Changing a nanobody against phenol hydroxylase

Our target is phenol hydroxylase from Actinomycetes, or possibly one domain of it: MAIKSLGEYNFPSRSAAENYGDDQLVSVWFQDTLWFAAPVMFRAPRAMTWAEFKDQLFVPFAEEDPDYDPAAGRTWTLHGKPFEPQDGQSLADLGVRHKDVIGTRVAA

Our starting binder is this nanobody, numbered straight along the chain rather than by an antibody scheme: EVQLVESGGGLVQPGGSLRLSCAASGFTISDDDMSWVRQAPGKGLEWIGRIDDDDDINYNPSLKSLVTISRDNSKNTLYLQMNSLRAEDTATYYCAKDYDFYHFILIGAYFGYWGQGTTVTVSS

The predicted pose of the binder on its target:
Amino acid sequence: MAIKSLGEYNFPSRSAAENYGDDQLVSVWFQDTLWFAAPVMFRAPRAMTWAEFKDQLFVPFAEEDPDYDPAAGRTWTLHGKPFEPQDGQSLADLGVRHKDVIGTRVAA
Amino acid sequence: EVQLVESGGGLVQPGGSLRLSCAASGFTISDDDMSWVRQAPGKGLEWIGRIDDDDDINYNPSLKSLVTISRDNSKNTLYLQMNSLRAEDTATYYCAKDYDFYHFILIGAYFGYWGQGTTVTVSS
């Protein structure tokens, strides 16, 4: 990285992991709604617990969909495979990595 | 002025292949997240995949074996290669530019710019 390029400012890509320190980019794909056409990207600490992720990032955003039902159970996927995140696990514990996409839908 | 123009749609037989193009102007496609999205008649939007400014690609897992996203930066053009097409792949296909991929809590990914779409019909 050429920090001293004072007349022209060159960055690596805006999404590169080194730009985020102890945080990462994580997306949530709402698989069963028309409200979000593509995964919604968040910046989240790798150490954030699943409970914190849901409460601070997922729920406030999901509530923008007028059809969101907070009482409905949800299923989750990571890397296209079902997984069962527990509230006390961090994103790192869950194996969530930079630029991963977590899928979600309302349980049947 | 940001513009996205999809092309390459048409009638194709089941099992066939098709490559869609998305010509971009008003911005450099390698600088932003770009997505392909489709909408089958009478259905909601379905995300196909996303390519970011690092050339990292996330695919809808149910479509991953059927599609490949790429881009040609010299032509400022995004591509969607589709193979082994089936009747359920009949849809209007859109490319979209992520409006706000640095939003770190507030908004997430919105598509602020969409093309008009190109229609693919898979029929025997």

Every structure and binding effect here is computed rather than measured, and may be mistaken.

We begin with D32Y and R50Q. Due to these changes, the predicted interaction is badly undermined. In the starting binder, Asp32 in CDR1 forms a salt bridge with the target's Arg14, and Arg50 in CDR2 hydrogen-bonds to the target's Ser27. The mutant gives up both charges and cannot be placed reliably on the target, so we cannot say which loss matters more. The starting design remains our best so far, the incumbent.

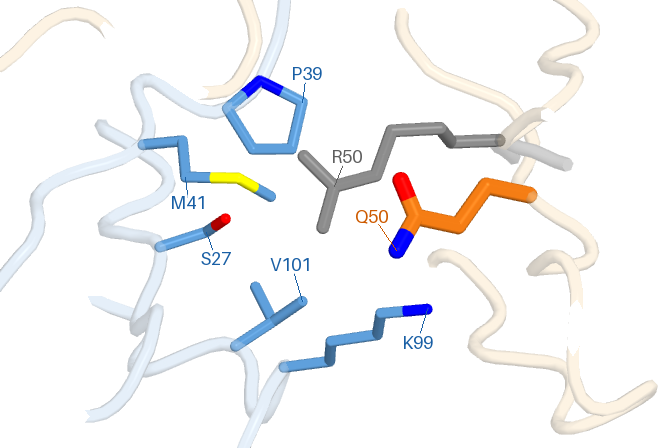
Here is R50Q, with the old side chain in gray, the new one in orange, and target residues including Ser27, Pro39 and Met41 in blue. Here and below, any dashes link polar atoms that lie close in one sampled model; the text counts only contacts that most of the models share.

The pair R50S and I107V appears to impair predicted binding to the target. Serine is much shorter than the arginine that reaches the target's Ser27, while valine trims a CDR3 side chain that only grazes the target's Phe61. Lost reach at position 50 is a plausible cause, but the mutant's placement is too uncertain to show it.

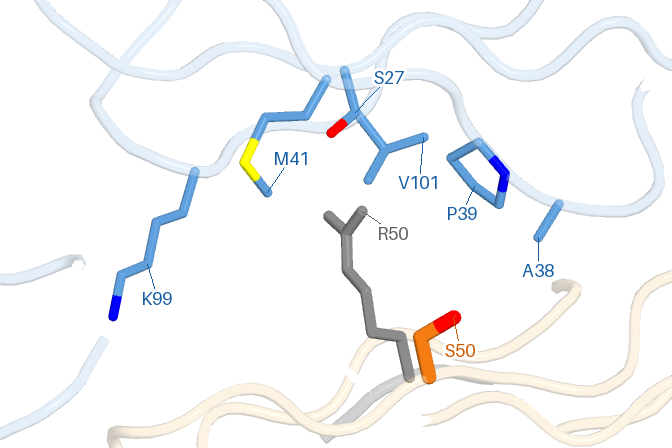
R50S is shown with the target's Ser27, Ala38, Pro39 and Met41.

Under D31E and N58L, modelled binding to the target is worse. In the incumbent, Asp31 in CDR1 hydrogen-bonds through its backbone to the target's Arg14, and Asn58 in CDR2 rests against the target's Val101. Leucine might seem a natural partner for valine, yet no dependable complex emerges, and the contacts cannot tell us why.

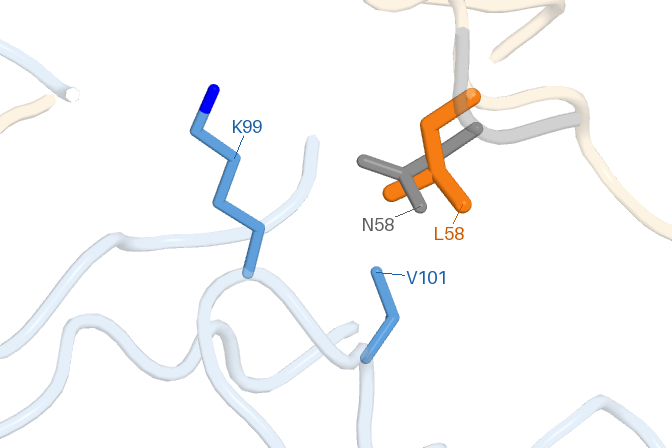
N58L appears beside the target's Lys99 and Val101.

Predicted affinity following N58V and H103I turns out much lower. The binder's His103, in CDR3, has no lasting contact to lose, while its Asn58 again trades a polar amide for a hydrocarbon next to the target's Val101. That amide may matter, but with paired changes and no trustworthy structure, this is only a suspicion.

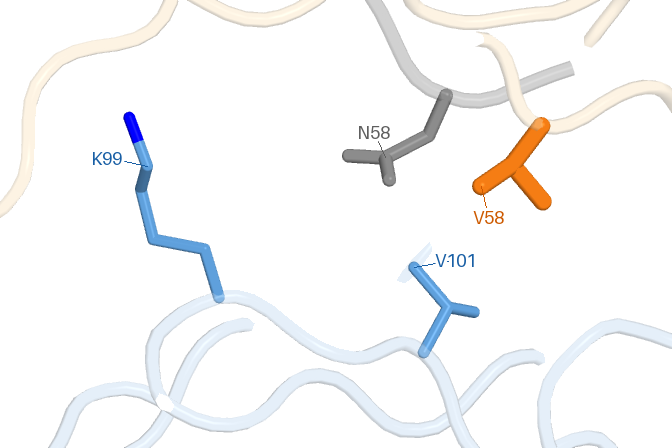
We see N58V with Lys99 and Val101 of the target.

Once D32N and Y110D are made, the binder is expected to grip the target about as tightly as the incumbent does. Neutral Asn32 gives up the salt bridge and merely brushes the target's Arg14, which also loses its packing with the binder's Phe101 and its backbone hydrogen bond with the binder's Tyr102. Position 110, in CDR3, finds no regular partner as either tyrosine or aspartate. The salt bridge seems dispensable here, but nothing is won, and we keep the incumbent.

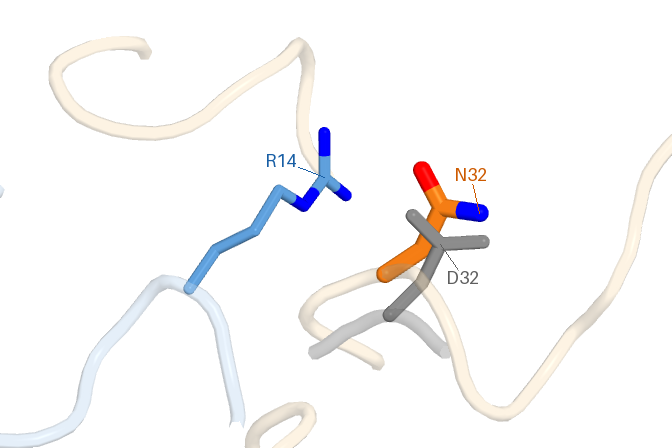
D32N is drawn next to the target's Arg14.

Next come I105L and I107L in CDR3, which make the binder bind no differently in the prediction. The isoleucines only skim the target's Phe42 and Phe61, whereas the leucines settle against its Phe61 and Glu64, respectively. The binder's Val37 also meets the target's Ala37, but its Tyr102 loses the hydrogen bond to the backbone of target Arg14. Gains and losses may simply cancel, and neither change is kept.

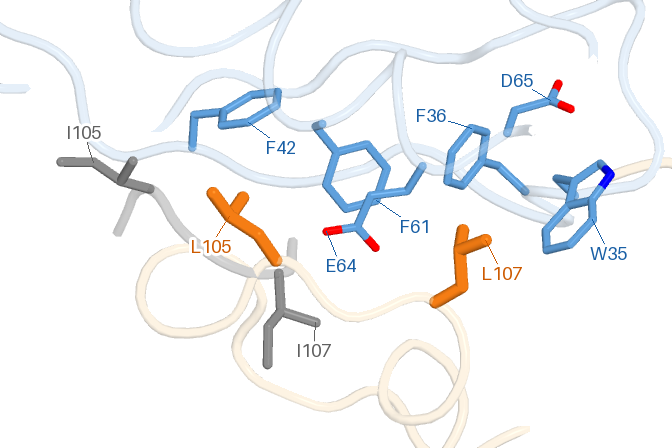
I105L and I107L are shown near the target's Phe42, Phe61 and Glu64, with the old binder laid onto the new pose.

Due to R50Y alone, the computed interaction is severely undermined. The binder's flexible, positive Arg50, which hydrogen-bonds to the target's Ser27, becomes a rigid, neutral ring, and no convincing bound arrangement is found. This time we can assign the damage to position 50, which probably needs arginine's shape or its spread of hydrogen-bond donors.

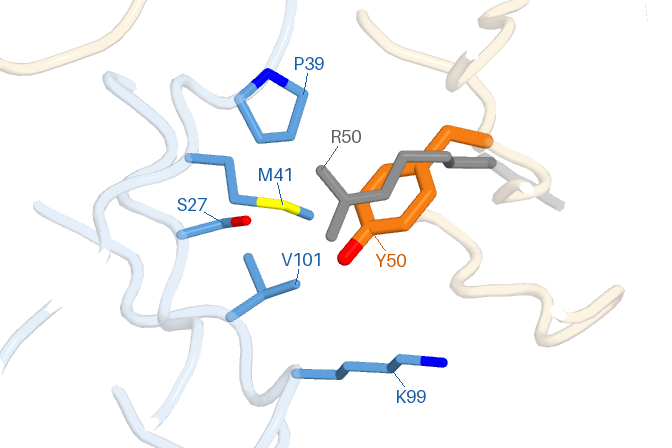
R50Y sits among the target's Ser27, Pro39 and Met41.

The combination of D54E and L106I appears to improve predicted binding. In CDR2, the longer Glu54 keeps the salt bridge to the target's Lys99 and exchanges a hydrogen bond to its Ser13 for packing against Ser13 and Ala16. In CDR3, Leu106 hardly reaches the target's Phe61, but Ile106 nestles against its Phe42 and Leu57. The binder's Phe101 and Ile107 now lean on the target's Met41, and Ile107 bonds with it backbone to backbone. Isoleucine favors extended backbones, which may help the loop lie along this target strand. Both changes enter the new incumbent.

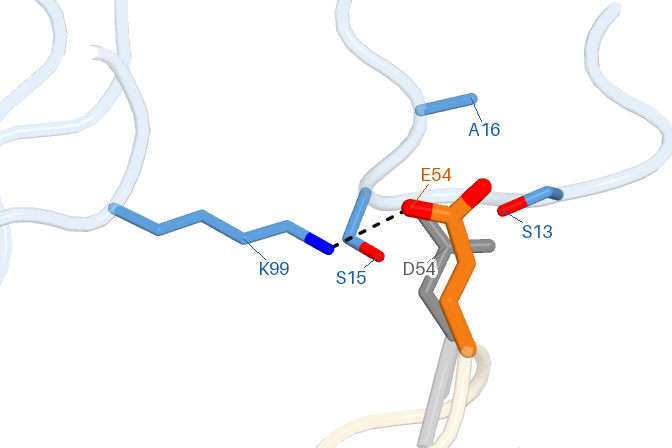
D54E is shown with the target's Ser13, Ser15, Ala16 and Lys99.

Under I105V, modelled binding is essentially unaffected. The binder's Ile105 has only glancing contact with the target's Met41 and Phe42, and valine does much the same while also brushing its Phe61. The binder's Phe101 comes away from Met41 at no evident cost. Side-chain shape seems to matter little at 105, and the incumbent stays.

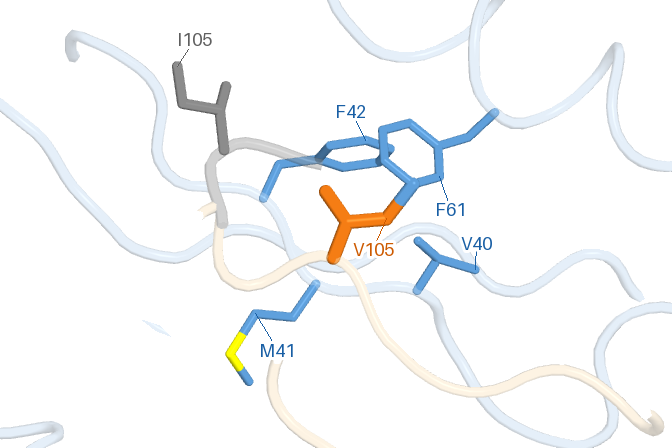
I105V appears near the target's Met41, Phe42 and Phe61, with the old binder overlaid on the new pose.

Computed affinity following N58S and I106L turns out lower. The incumbent's Asn58 hydrogen-bonds to the backbone of the target's Lys99 and lies against its Val101, and serine scarcely reaches either. Going back to leucine at 106 forfeits the packing with the target's Phe42 and Leu57. The binder's Ile107 also lets go of target Met41, and its Ala109 of target Phe36. Both loops lose contacts, so either change could be responsible.

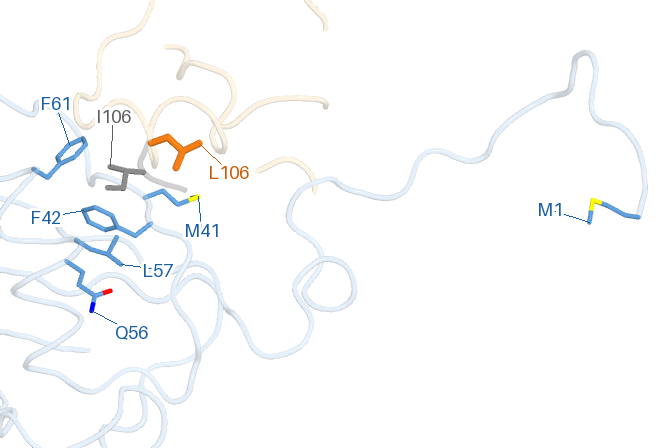
We see I106L with the target's Met41, Phe42, Leu57 and Phe61.

Once N58A and I106F are made, the binder is predicted to hold the target more loosely than the incumbent does. Alanine has no amide to offer the backbone of the target's Lys99, and it only grazes Val101. The binder's Phe106, although larger than isoleucine, finds no stable contact at all. This suggests that shape counts for more than hydrophobic bulk at 106.

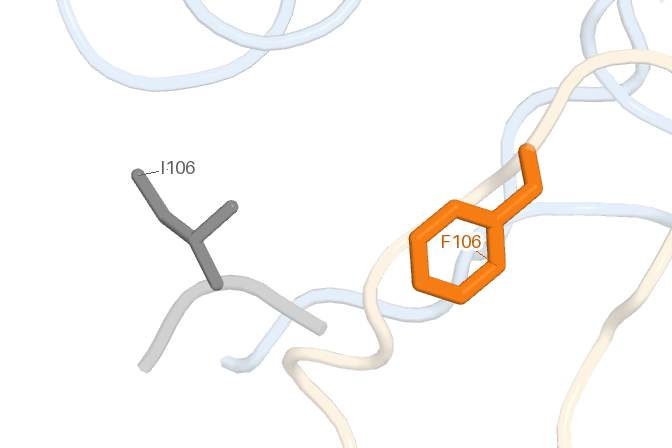
I106F is shown with the old binder laid onto the new pose and no target residue close enough to draw.

Now take R50F, which makes the binder bind far worse in the prediction. Phenylalanine cannot supply the hydrogen bond that Arg50 gives the target's Ser27, and the mutant has no well-defined position on the target. The contacts gained in CDR3 apparently cannot make up for losing this arginine.

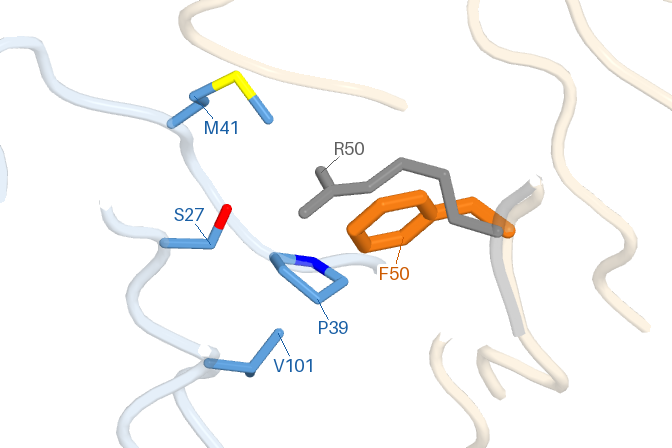
R50F is drawn with the target's Ser27, Pro39, Met41 and Val101.

Due to A109G and Y110R in CDR3, the predicted interaction is reinforced. Ala109 rests on the target's Phe36, Val40 and Phe61, while glycine instead makes backbone hydrogen bonds with its Ala37 and Ala38, perhaps because the chain can come closer. Where Tyr110 has no consistent partner, arginine lies against the target's Trp35 and forms a salt bridge with Glu64 on a target helix. The binder's Glu54 also picks up a hydrogen bond to target Ser13. We cannot divide the credit, and both changes go forward.

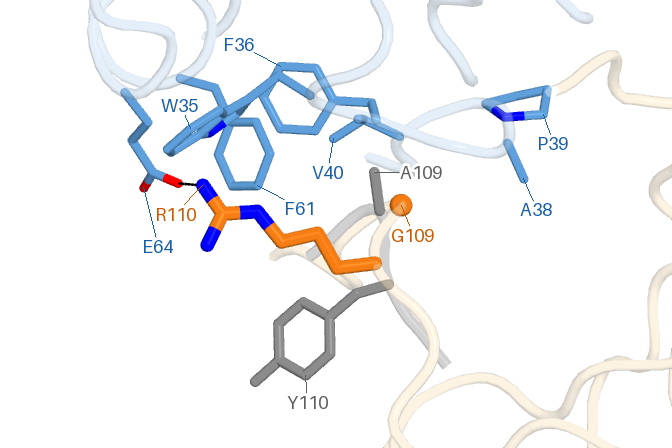
A109G and Y110R appear among the target's Trp35, Phe36, Ala38, Phe61 and Glu64.

Making E54D and R110K appears to impair modelled binding. Both charges are conserved, as are the salt bridges to the target's Lys99 and Glu64. But the shorter Asp54 no longer reaches the target's Ala16, and Lys110 lies against its Phe36 instead of Trp35. A new hydrogen bond from the binder's Asp53 to the backbone of target Ser15 does not compensate. Charge alone seems insufficient for at least one of these positions.

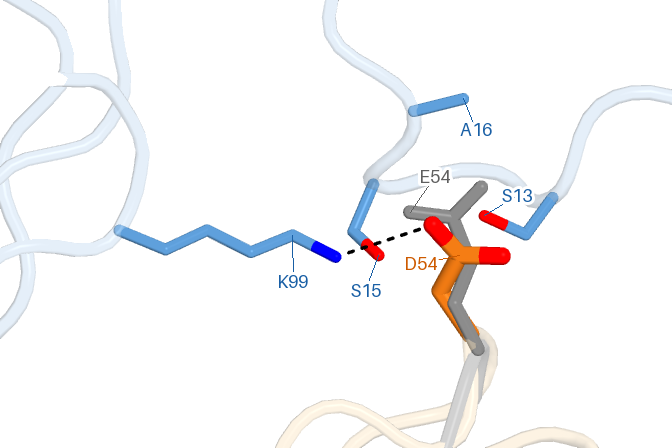
E54D is shown beside the target's Ser13, Ser15, Ala16 and Lys99.

Under Y102I and F104Y, both in CDR3, predicted binding is worse. Position 102 loses a faint contact with the target's Arg14, and position 104 gains an equally faint one with its Arg43. Elsewhere, the binder's Phe101 and Arg110 gain packing against target Arg14 and Phe61, while its Gly109 loses the backbone bond to target Ala37. These mixed shifts do not clearly explain the result.

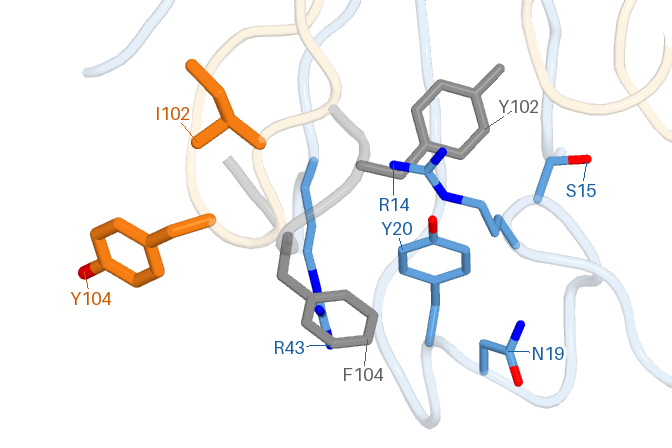
We see F104Y and Y102I with the target's Arg14, Ser15, Tyr20 and Arg43.

Modelled affinity following D33F and G108A turns out higher. In CDR1, Asp33 hardly meets the target's Met41, whereas phenylalanine presses against both Met41 and Ser15. In CDR3, Gly108 only skims the target's Val40, whereas alanine packs against Met41 and pairs with its backbone. Nonpolar neighbors plausibly suit that methionine better than a carboxylate does. The binder's Ile107 adds contacts with target Leu25 and Arg43, and its Arg110 with target Phe61, although its Glu54 and Gly109 lose their hydrogen bonds to target Ser13 and Ala37. This mutant becomes the incumbent.

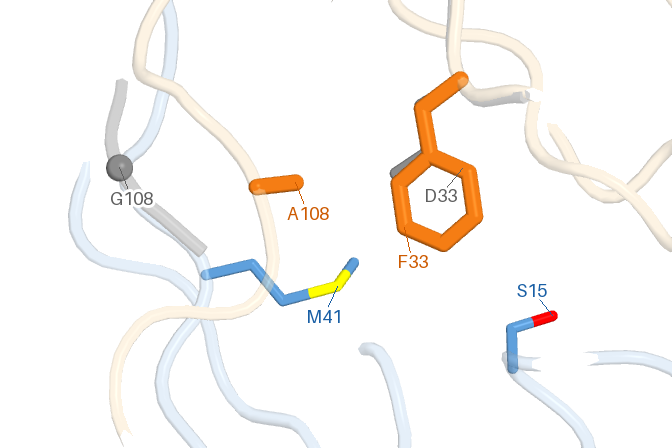
G108A and D33F are drawn with the target's Ser15 and Met41, the old binder superimposed on the new pose.

Once F111L is made, the binder is expected to grip the target more tightly than the incumbent does. This CDR3 position sits on the target's Ala37 and Ala38 both before and after, and the binder's Ile107 actually loses touch with target Arg43. Leucine may fit more comfortably against that loop, but the contacts do not account for the gain. We carry the change forward.

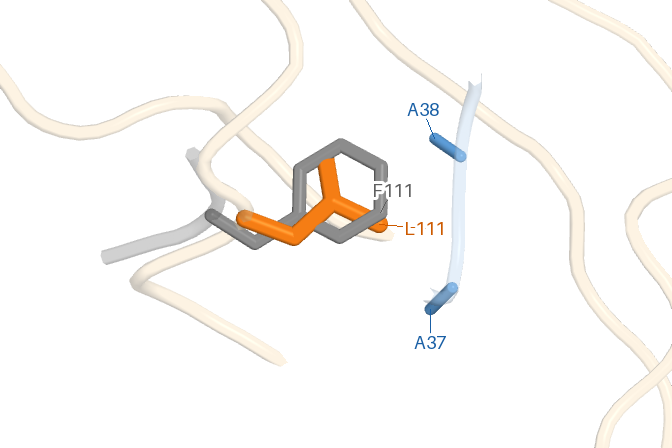
F111L is shown against the target's Ala37 and Ala38.

Consider R50Y with Y102W, which together make the binder bind far worse in the prediction. Trp102 lies against the target's Arg14 and Ser15, where tyrosine only brushes Arg14. Tyr50 keeps a hydrogen bond to the target's Ser27 and touches its Pro39, but lacks arginine's bond to the Pro39 backbone and its packing with Met41. The binder's Asp53, Asp56 and Ala108 also lose packing with target Arg14, Lys99 and Met41, respectively. Since R50Y is also damaging alone, it is the likelier cause, and reaching Ser27 seems to be only part of arginine's job. The incumbent stands.

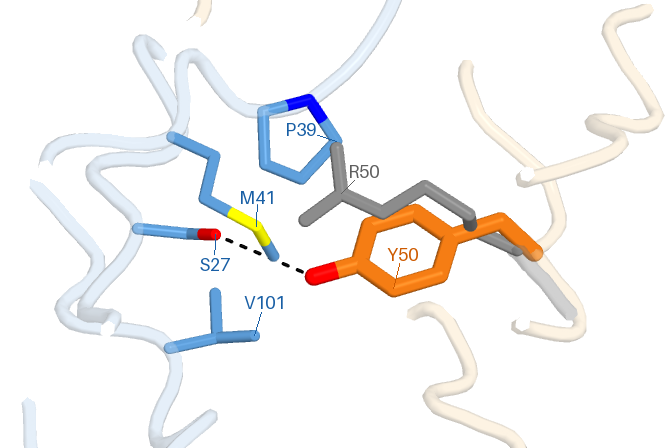
R50Y appears with Ser27, Pro39, Met41 and Val101 of the target.

The best design overall carries D33F, D54E, L106I, G108A, A109G, Y110R and F111L. It is predicted to bind far better than the start, with a confidently modelled interface, and this is its sequence: EVQLVESGGGLVQPGGSLRLSCAASGFTISDDFMSWVRQAPGKGLEWIGRIDDEDDINYNPSLKSLVTISRDNSKNTLYLQMNSLRAEDTATYYCAKDYDFYHFIIIAGRLGYWGQGTTVTVSS

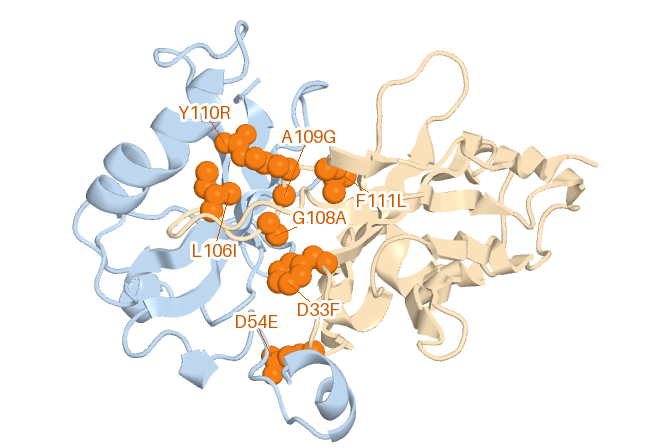
The whole final complex has the target in pale blue, the binder in pale orange, and side chains that differ from the start as orange spheres.

So what does this target want from a binder? The predictions favor keeping arginine at binder position 50, where it engages the target's Ser27, Pro39 and Met41 together. Around the target's Lys99 they favor the binder's acidic Asp52, Glu54 and Asp56, with the amide of Asn58 bonding to the target backbone. The binder's Asp53 holds the target loop from Ser13 to Ser15, and its framework Trp47, Asn60, Pro61 and Trp114 cover the patch around target Trp29 and Ala37, though no mutant tests these residues, or Asp52 and Asp56.

Along the target strand that carries Met41, the predictions favor backbone pairing surrounded by nonpolar side chains, supplied by the binder's Phe33, Ile106, Ile107 and Ala108. They also favor glycine at 109, arginine at 110 to meet the target's Glu64, and leucine at 111. Only that leucine earns its credit alone, since the other gains come in pairs. Binder positions 32 and 105 look tolerant of conservative changes. The predictions argue against replacing Asn58, putting leucine or phenylalanine at 106, or assuming that a matching charge is an equal substitute, and they argue most strongly against giving up Arg50.